# Substitutions in a nanobody designed against a PIN domain protein

The target, a PIN domain-containing protein from Alphaproteobacteria: MRLLLDTHILLWATLATARLSRGERACLDAATEGVTVSAVALWELRLKWSTLHASGERKGPASPQVVAAAVEDIGWPMLPLLPRHAIAPLDPPLDHRDPFDELLLVQAQVEGCRLLTRDARLLGDPLAIGG

The starting nanobody: QVQLQESGGGSVQAGGSLRLSCVASGSTGKLVFMDWYRQAPGKQRELVAGILSFGFIEYGDFVKGRFTISRDNAKNTVYLQMDSLKPEDTAVYYCAAGYRERGGIPTDYWGHGTQVTVSS

Modelled complex:
Amino acid sequence: MRLLLDTHILLWATLATARLSRGERACLDAATEGVTVSAVALWELRLKWSTLHASGERKGPASPQVVAAAVEDIGWPMLPLLPRHAIAPLDPPLDHRDPFDELLLVQAQVEGCRLLTRDARLLGDPLAIGG
Amino acid sequence: QVQLQESGGGSVQAGGSLRLSCVASGSTGKLVFMDWYRQAPGKQRELVAGILSFGFIEYGDFVKGRFTISRDNAKNTVYLQMDSLKPEDTAVYYCAAGYRERGGIPTDYWGHGTQVTVSS
């Protein structure tokens, strides 16, 4: 199985592994075809992290640079956002319109991955997997 | 191999305070995080507080401002100051730390735990 990580799983797997559930840890260990990290997840992290800094103080977990460096140290390949990801329709469509969730699911669809997530709203999708 | 040693547990009456310490030794990798967890009998282990290597702090929802995590990097020590303790805080408190020693995700290490008992 090839895994693609949602942004929260990515943060925990790189920076706070004790916060992963036993099931999520087992999914990462069972990814015999590898774990892939999306550049889209780094962009989502950047936006959420930056939006939280209206005062100039940071309450968010980490900059995308810290996470990207951790990904490199782990040895997980980075999946860029490619035109085929931007144009492919998601099948089935997502019930709610979060553009990051949709794009990560489209990338999983196009690249033949399962999306590891804890988000109950996504776990109804056939490509989503939970711990 | 990394070893974590908790200290500072004990018995106290409701409204009291305790300060837990956890010292990490034996690391050959880069520290990624240090966390405190707790587990009461028959309950799942839950995050109390955590601190990432670059200083980001997170607390469990039940903490509600009563506990404070801090770290002394020079001593490889994390602290948990627990104030306004309640009987429901009674649990074994565990230190956890993650180190990146090779390629791959961080390796998690756990202490043996320290008992905290809060009487009414």
């Amino acid at each position: 199985m090839r895994l693609l990580l949602d942004t929260h799983i990515l943060l925990w797997a790189t920076l706070a592994t004790a916060r992963l559930s036993r099931g999520e840890r087992a999914c990462l260990d069972a990814a015999t075809e590898g774990v892939t990290v999306s550049a889209v997840a780094l962009w989502e992290l950047r936006l959420k992290w930056s939006t939280l800094h209206a005062s100039g103080e940071r309450k968010g977990p980490a900059s995308p640079q810290v996470v990207a460096a951790a990904v490199e140290d782990i040895g997980w390949p980075m999946l860029p956002l490619l035109p085929r990801h931007a144009i492919a329709p998601l099948d089935p469509p997502l019930d709610h319109r979060d553009p990051f969730d949709e794009l990560l699911l489209v990338q999983a669809q196009v690249e033949g991955c399962r999306l590891l997530t804890r988000d109950a709203r996504l776990l109804g999708d056939p490509l989503a997997i939970g711990g | 191999q990394v070893q974590l040693q908790e200290s500072g547990g004990g018995s106290v009456q409701a409204g009291g305070s305790l300060r837990l310490s956890c010292v990490a030794s034996g690391s050959t990798g880069k520290l990624v995080f240090m966390d405190w967890y707790r587990q009461a009998p028959g309950k799942q282990r839950e995050l109390v507080a955590g601190i990432l290597s670059f200083g980001f702090i997170e607390y469990g929802d039940f903490v509600k401002g009563r506990f404070t995590i801090s770290r002394d990097n020079a001593k490889n020590t994390v602290y948990l100051q627990m104030d306004s303790l309640k009987p429901e805080d009674t649990a074994v408190y565990y230190c956890a730390a993650g180190y990146r020693e090779r390629g791959g995700i961080p390796t998690d290490y756990w202490g043996h735990g320290t008992q905290v008992t809060v009487s009414s």

The site centred on the target's largely helical stretch from Trp12 to Arg19, together with Arg25, the loop at Pro61 and the helix bearing Val66, Asp73 and Ile74. It offered hydrophobic patches, backbone groups and both kinds of charge to the binder's three variable loops, CDR1 to CDR3. Numbering runs sequentially along each chain and follows no antibody scheme.

All structures, and every verdict on binding, were computed rather than measured. Each step modified the best design so far, called the parent sequence.

## 1. F33L and G104V

The binder's Phe33, in CDR1, lay against target Ala16, Thr17 and Ala18, while Gly104, in CDR3, shared a backbone hydrogen bond with target Ile74. For F33L with G104V, the computed call was far worse, and the pair was discarded.

No reliable bound arrangement emerged. Leucine may have covered less surface than the ring, or branched valine may have strained the loop.

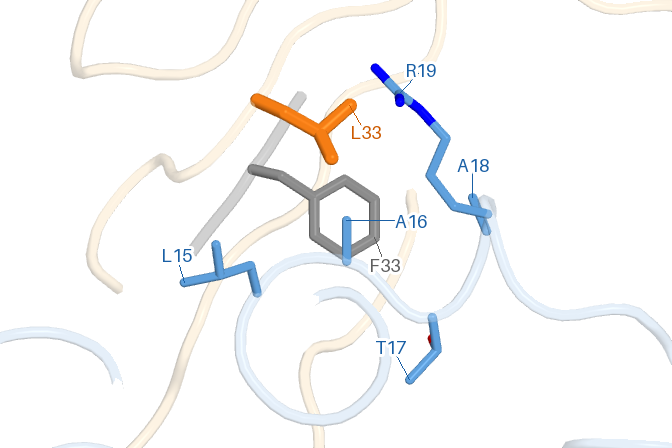
F33L beside target Leu15 to Arg19, with the old side chain gray, the new one orange and target residues blue. Here and below, any dashes link polar atoms that lie close in one sampled model; the text goes by what most predictions agree on, which may be fewer bonds.

## 2. P106E

P106E replaced a CDR3 proline that rested on target Thr17. The modelled interface afterwards was plausibly much less stable, so proline stayed.

The variant could not be placed with confidence. Glutamate probably removed a useful restraint on the backbone and brought charge to a spot suited to close packing.

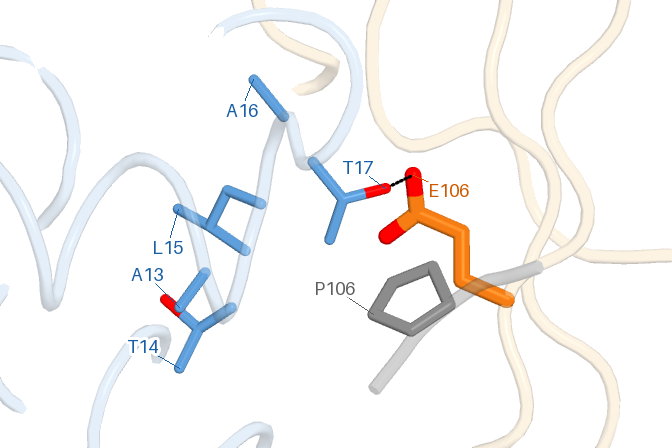
P106E with target residues Ala13 to Thr17.

## 3. D35R and R100E

D35R and R100E reversed two binder charges. Asp35, in CDR1, had formed a salt bridge with target Arg19, and Arg100, in CDR3, had hydrogen-bonded to the backbone of target Thr14. Predicted binding fell far below that of the parent sequence, which was retained.

The new contacts were uncertain, but either change could have hurt: Arg35 would face another positive charge, and glutamate's carboxylate cannot donate a hydrogen bond to a backbone carbonyl.

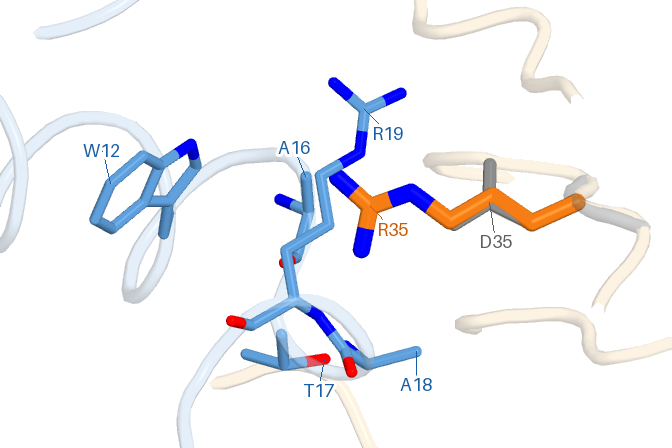
D35R laid onto the earlier design's pose, near target Trp12, Ala18 and Arg19.

## 4. L52F and F56Y

In CDR2, L52F enlarged a leucine touching target Leu15, and F56Y added a hydroxyl to a ring lying on target Gly60 and Pro61. The prediction came out worse, and neither was kept.

No dependable complex showed why. Extra bulk at either position may have crowded the interface.

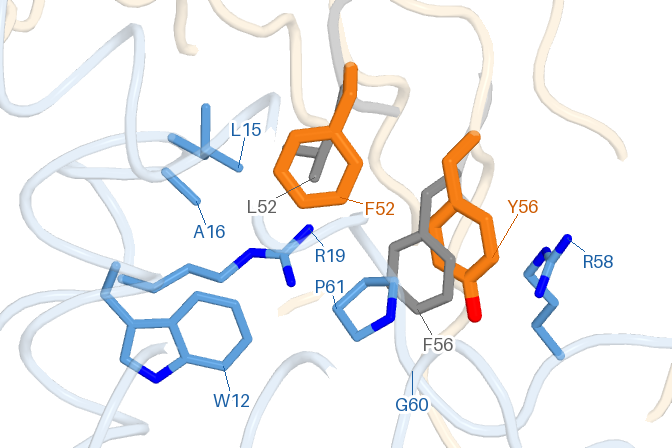
L52F and F56Y near target Leu15, Arg19, Gly60 and Pro61.

## 5. F54K and R100E

F54K replaced a CDR2 ring that contacted target Leu15, Ala62 and Val66, while R100E again removed the arginine bonded to target Thr14. The resulting interface was predicted to be far less stable, and the parent sequence stood.

The binding geometry was unresolved. Lysine seemed a poor match for a hydrophobic patch, although R100E, shared with step 3, could have accounted for both losses.

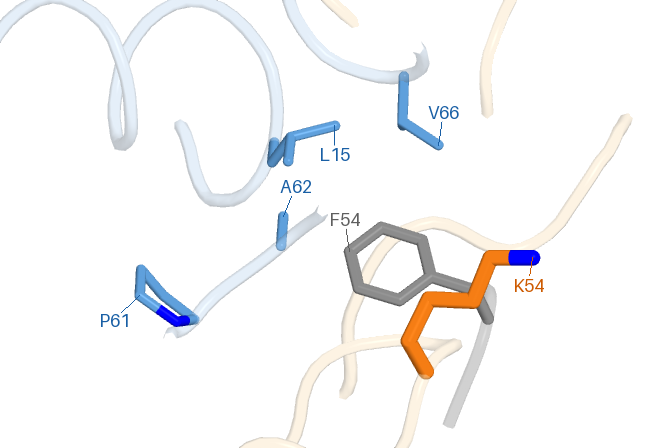
F54K with target Leu15, Pro61, Ala62 and Val66.

## 6. F56T and R102P

F56T shrank the residue lying on target Gly60 and Pro61, and R102P replaced a CDR3 arginine with no lasting target contact. Predicted binding rose over the parent sequence, and both substitutions were carried forward.

Thr56 still touched target Pro61 and now hydrogen-bonded to its backbone. Pro102 only grazed target Asp73, but that aspartate gained a salt bridge with binder Arg100 and a backbone hydrogen bond with binder Gly103, while Gly104 lost its bond to target Ile74. The threonine hydroxyl, a proline-shaped CDR3, or both may have supplied the gain.

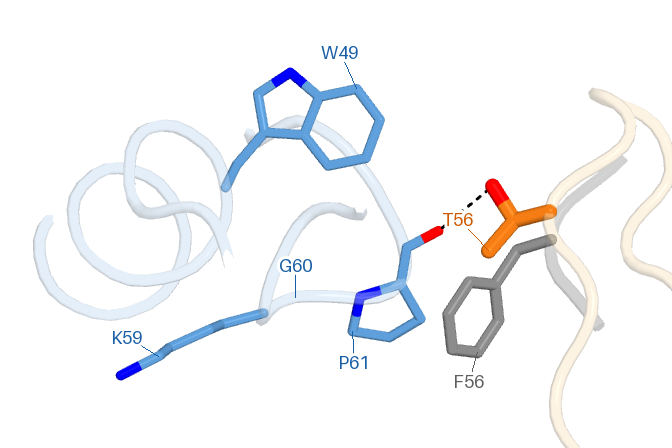
F56T with target Trp49, Lys59, Gly60 and Pro61.

## 7. D35N

D35N neutralized the binder aspartate paired with target Arg19. The computed verdict was far worse, and Asp35 remained.

Although no trustworthy pose resulted, the comparison was clean. Asparagine has nearly the size and shape of aspartate, so the negative charge itself probably mattered.

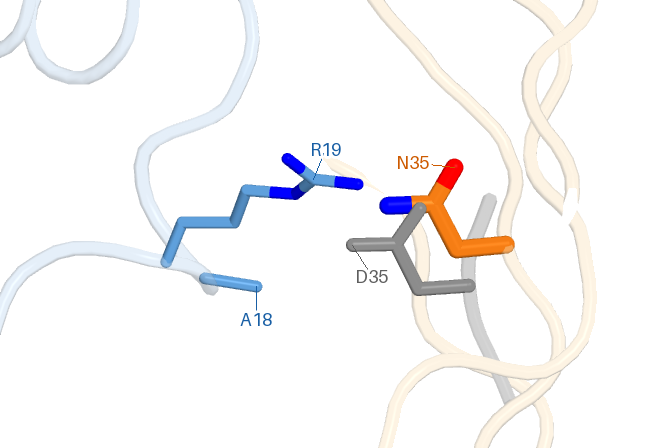
D35N beside target Ala18 and Arg19.

## 8. F33Y and P106F

F33Y added a hydroxyl to the ring covering target Ala16 to Ala18, and P106F replaced the proline now touching target Thr14 and Thr17. The modelled interface was plausibly far less stable, and both were dropped.

Placement on the target was uncertain. Each position had now changed in two unfavorable variants, suggesting a close fit around target Thr17, though Phe33 had not been changed alone.

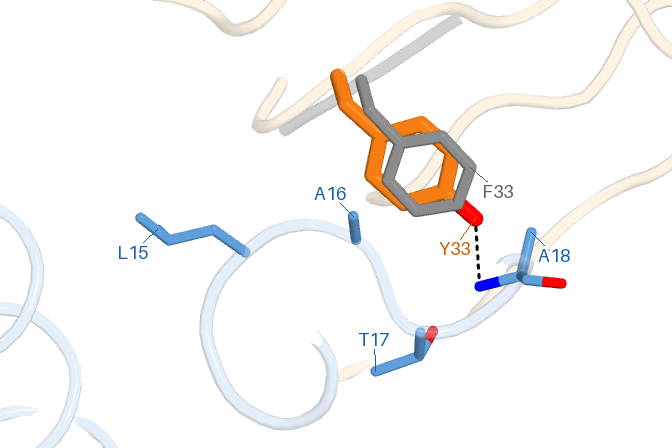
F33Y with target residues Leu15 to Ala18.

## 9. Y99F and G104R

In CDR3, Y99F took the hydroxyl from a residue with no persistent target contact, and G104R replaced a glycine that by now only brushed target Asp73 and Ile74. Computed binding went up, and this variant became the parent sequence.

Phe99 still made no regular contact, and Arg104 scarcely reached target Ile74, so the contacts did not explain the gain. Position 104 evidently did not require glycine in this loop.

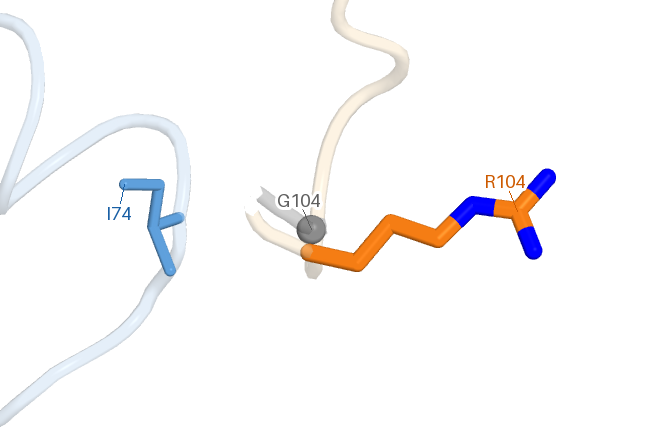
G104R beside target Ile74.

## 10. S53I

S53I replaced a CDR2 serine that had no consistent contact with the target. The computed call was better, and isoleucine was kept.

Ile53 did not engage the target either. However, binder Thr56 gained packing against target Trp49 and a backbone-to-backbone hydrogen bond with target Pro61. The branched side chain may have acted indirectly by settling the shape of CDR2.

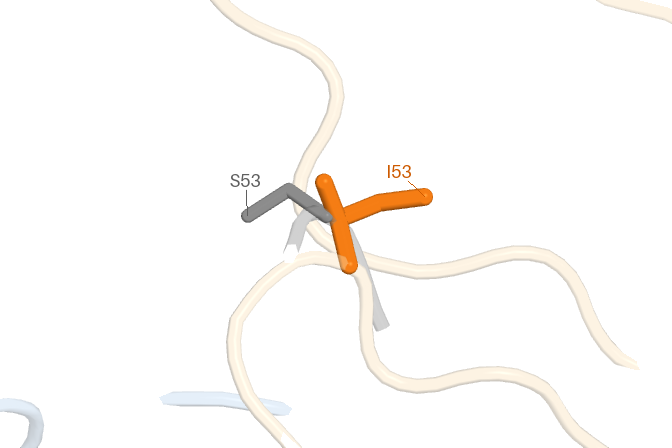
S53I, with no target residue near enough to be drawn.

## 11. L52F and E58Q

L52F enlarged a leucine now lightly touching target Leu15, Ala16, Arg19 and Pro61, and E58Q neutralized the CDR2 glutamate that formed a second salt bridge with Arg19. The interface was predicted to be much less stable, and the pair was rejected.

Phe52 pressed against target Leu15, Ala16 and Pro61, and binder Phe33 also reached Leu15, but Gln58 offered Arg19 only a hydrogen bond. Added packing perhaps failed to repay the lost charge, although the larger ring, also present in step 4, may itself have been costly.

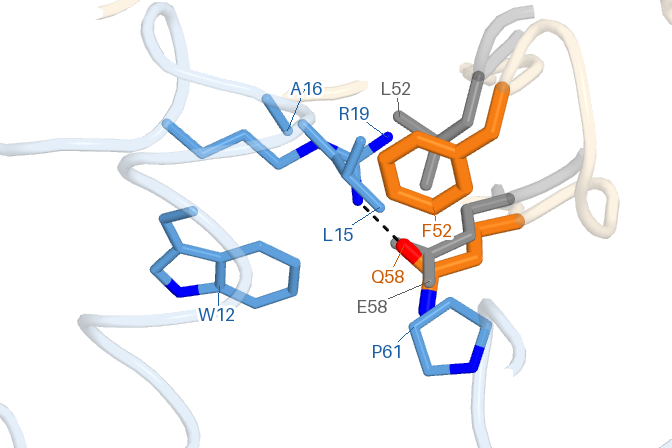
L52F and E58Q near target Leu15, Ala16, Arg19 and Pro61.

## 12. T56D and A96E

T56D replaced the threonine engaging target Trp49 and Pro61, and A96E replaced a CDR3 alanine that just reached target Ala18. Predicted binding dropped steeply, leaving the parent sequence unchanged.

No convincing complex emerged. Aspartate lacks threonine's hydroxyl donor and methyl group, while glutamate at position 96 may have buried an unpaired charge.

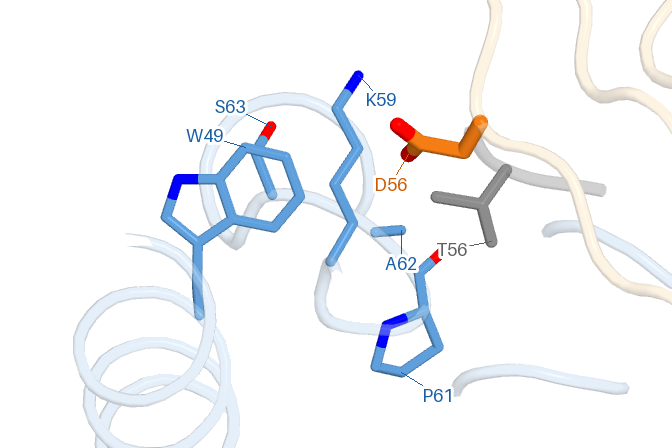
T56D near target Trp49, Lys59 and Pro61.

## 13. R100M and G103I

R100M removed an arginine that bonded to the target's Thr14 backbone, lay along Ala70 and Ile74, and paired with Asp73. G103I replaced the glycine bonded to the backbone of that same aspartate. The computed verdict was far worse, and neither was adopted.

The new contacts could not be established. Methionine can imitate arginine's nonpolar stem but not its charged tip, a plausible cause, though isoleucine might also have distorted the loop.

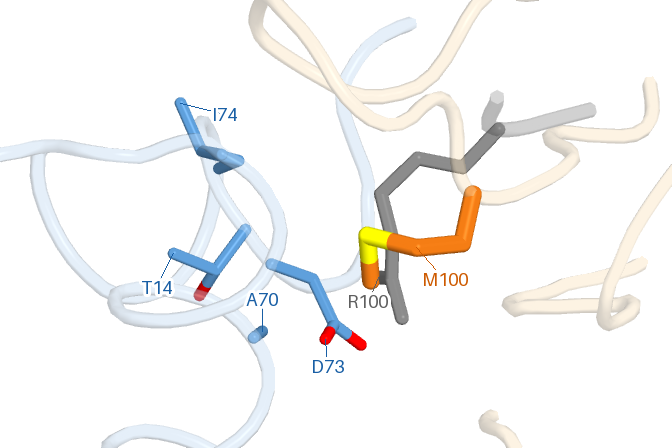
R100M with target Thr14, Ala70, Asp73 and Ile74.

## 14. A96K and G103S

A96K put lysine where alanine had skimmed target Ala18, and G103S altered the glycine bonded to target Asp73. The modelled interface was plausibly much less stable, so the parent sequence stayed.

The pose was again unreliable. Both charges at position 96 had now accompanied large losses, hinting at a sheltered location, but a contribution from serine could not be excluded.

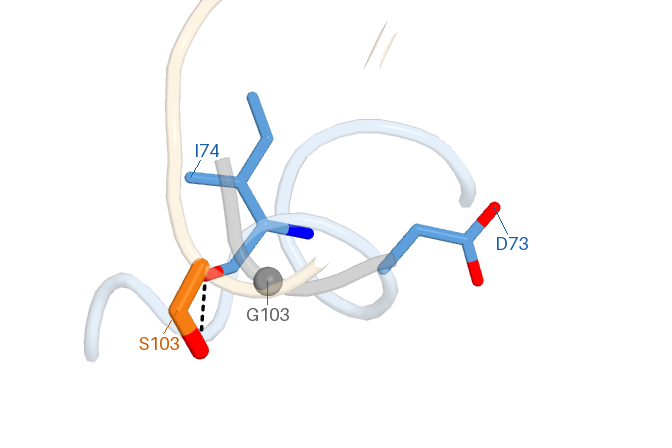
G103S beside target Asp73 and Ile74.

## 15. V32A

V32A trimmed the CDR1 valine seated against target Leu15. Expected binding was far lower than for the parent sequence, and valine was retained.

Ala32 hardly reached Leu15. Elsewhere, binder Thr56 lost its contact with target Trp49, and binder Asp108 lost both its hydrogen bond and its packing with target Thr17. One small hydrophobic contact apparently helped position the wider interface.

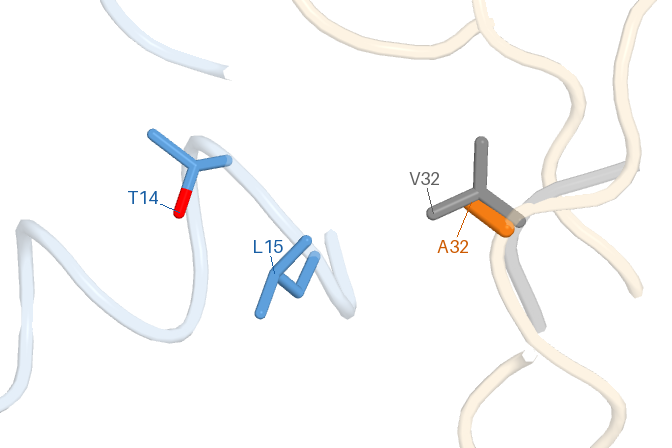
V32A beside target Thr14 and Leu15.

## 16. T56F and G103M

T56F restored the original ring where threonine held target Trp49 and Pro61, and G103M replaced the glycine bonded to target Asp73. The prediction was far worse, and both were set aside.

Phe56 lay on target Gly60 and Pro61 without threonine's hydrogen bonds or Trp49 contact, whereas Met103 kept its backbone bond. Binder Ile105 gained contact with target Ala13, and binder Arg100 lost contact with target Ala70. Together with step 6, this pointed toward Thr56, although neither step isolated it.

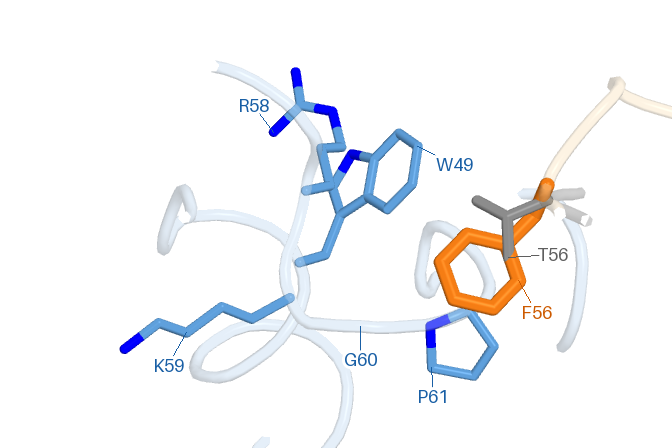
T56F near target Trp49, Gly60 and Pro61.

## 17. A96I and G103K

A96I enlarged the alanine at the edge of target Ala18, and G103K replaced the backbone partner of target Asp73. The modelled interface was plausibly about as stable as before, and the parent sequence was kept.

Ile96 still only grazed Ala18, against which binder Tyr37 no longer packed. Lys103 preserved the bond to Asp73, which needs no particular side chain. Unless the two effects cancelled, position 103 tolerated a long residue, and position 96 accepted nonpolar bulk more readily than charge.

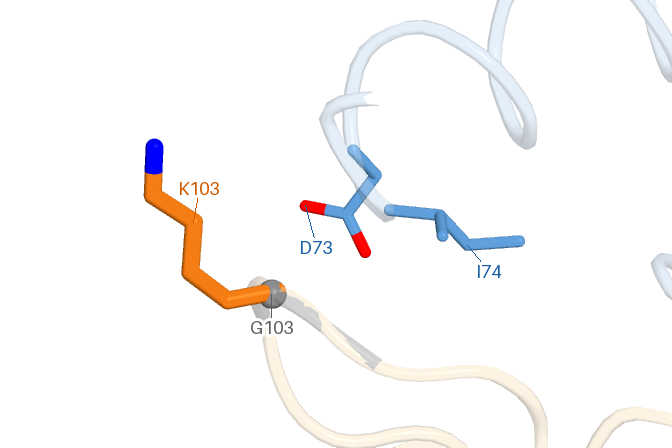
G103K beside target Asp73 and Ile74.

## 18. E58W

E58W put a large aromatic ring in place of the glutamate paired with target Arg19. Predicted binding fell sharply relative to the parent sequence, and Glu58 stayed.

Trp58 lay against target Ala16 and Arg19, but the salt bridge was gone. Binder Thr56 also lost its contact with target Trp49 and its backbone-to-backbone bond with Pro61. As step 11 had suggested, packing seemed a poor exchange for this charge, and the ring may also have displaced CDR2.

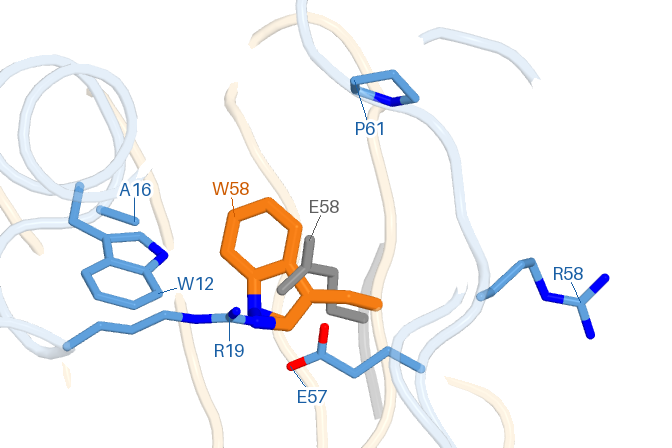
E58W near target Trp12, Ala16, Arg19 and Pro61.

## The final design and the target's preferences

The best design was the one from step 10: QVQLQESGGGSVQAGGSLRLSCVASGSTGKLVFMDWYRQAPGKQRELVAGILIFGTIEYGDFVKGRFTISRDNAKNTVYLQMDSLKPEDTAVYYCAAGFREPGRIPTDYWGHGTQVTVSS

It carried S53I, F56T, Y99F, R102P and G104R and was predicted to bind far better than the starting nanobody, with moderate confidence in its modelled interface.

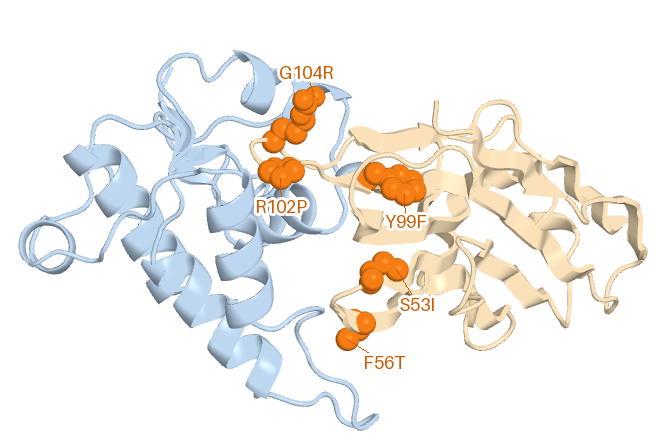
The whole final complex, with the target pale blue, the binder pale orange and side chains that differ from the start as orange spheres.

The predictions favored acidic residues at binder positions 35 and 58, both paired with target Arg19. Along target Thr14 to Ala18 they favored close nonpolar packing from Val32 and Pro106 and, less directly, Phe33. Binder Tyr37, Ile105 and Asp108 also lined this stretch, with Asp108 paired to target Arg25, but were never varied.

Paired substitutions suggested a hydrophobic ring at position 54 against target Val66, a small hydroxyl-bearing residue at 56 for the backbone of target Pro61, and arginine at 100 to link target Thr14 and Asp73. Position 103 worked through its backbone. Isoleucine at 53 was favored without direct contact, while Phe99, Pro102 and Arg104 could not be credited individually.

The predictions argued against removing either negative charge facing Arg19, shrinking Val32 or replacing Pro106. More tentatively, they disfavored altering Phe33 or Arg100, enlarging Leu52, and placing charge at binder positions 54, 56 or 96.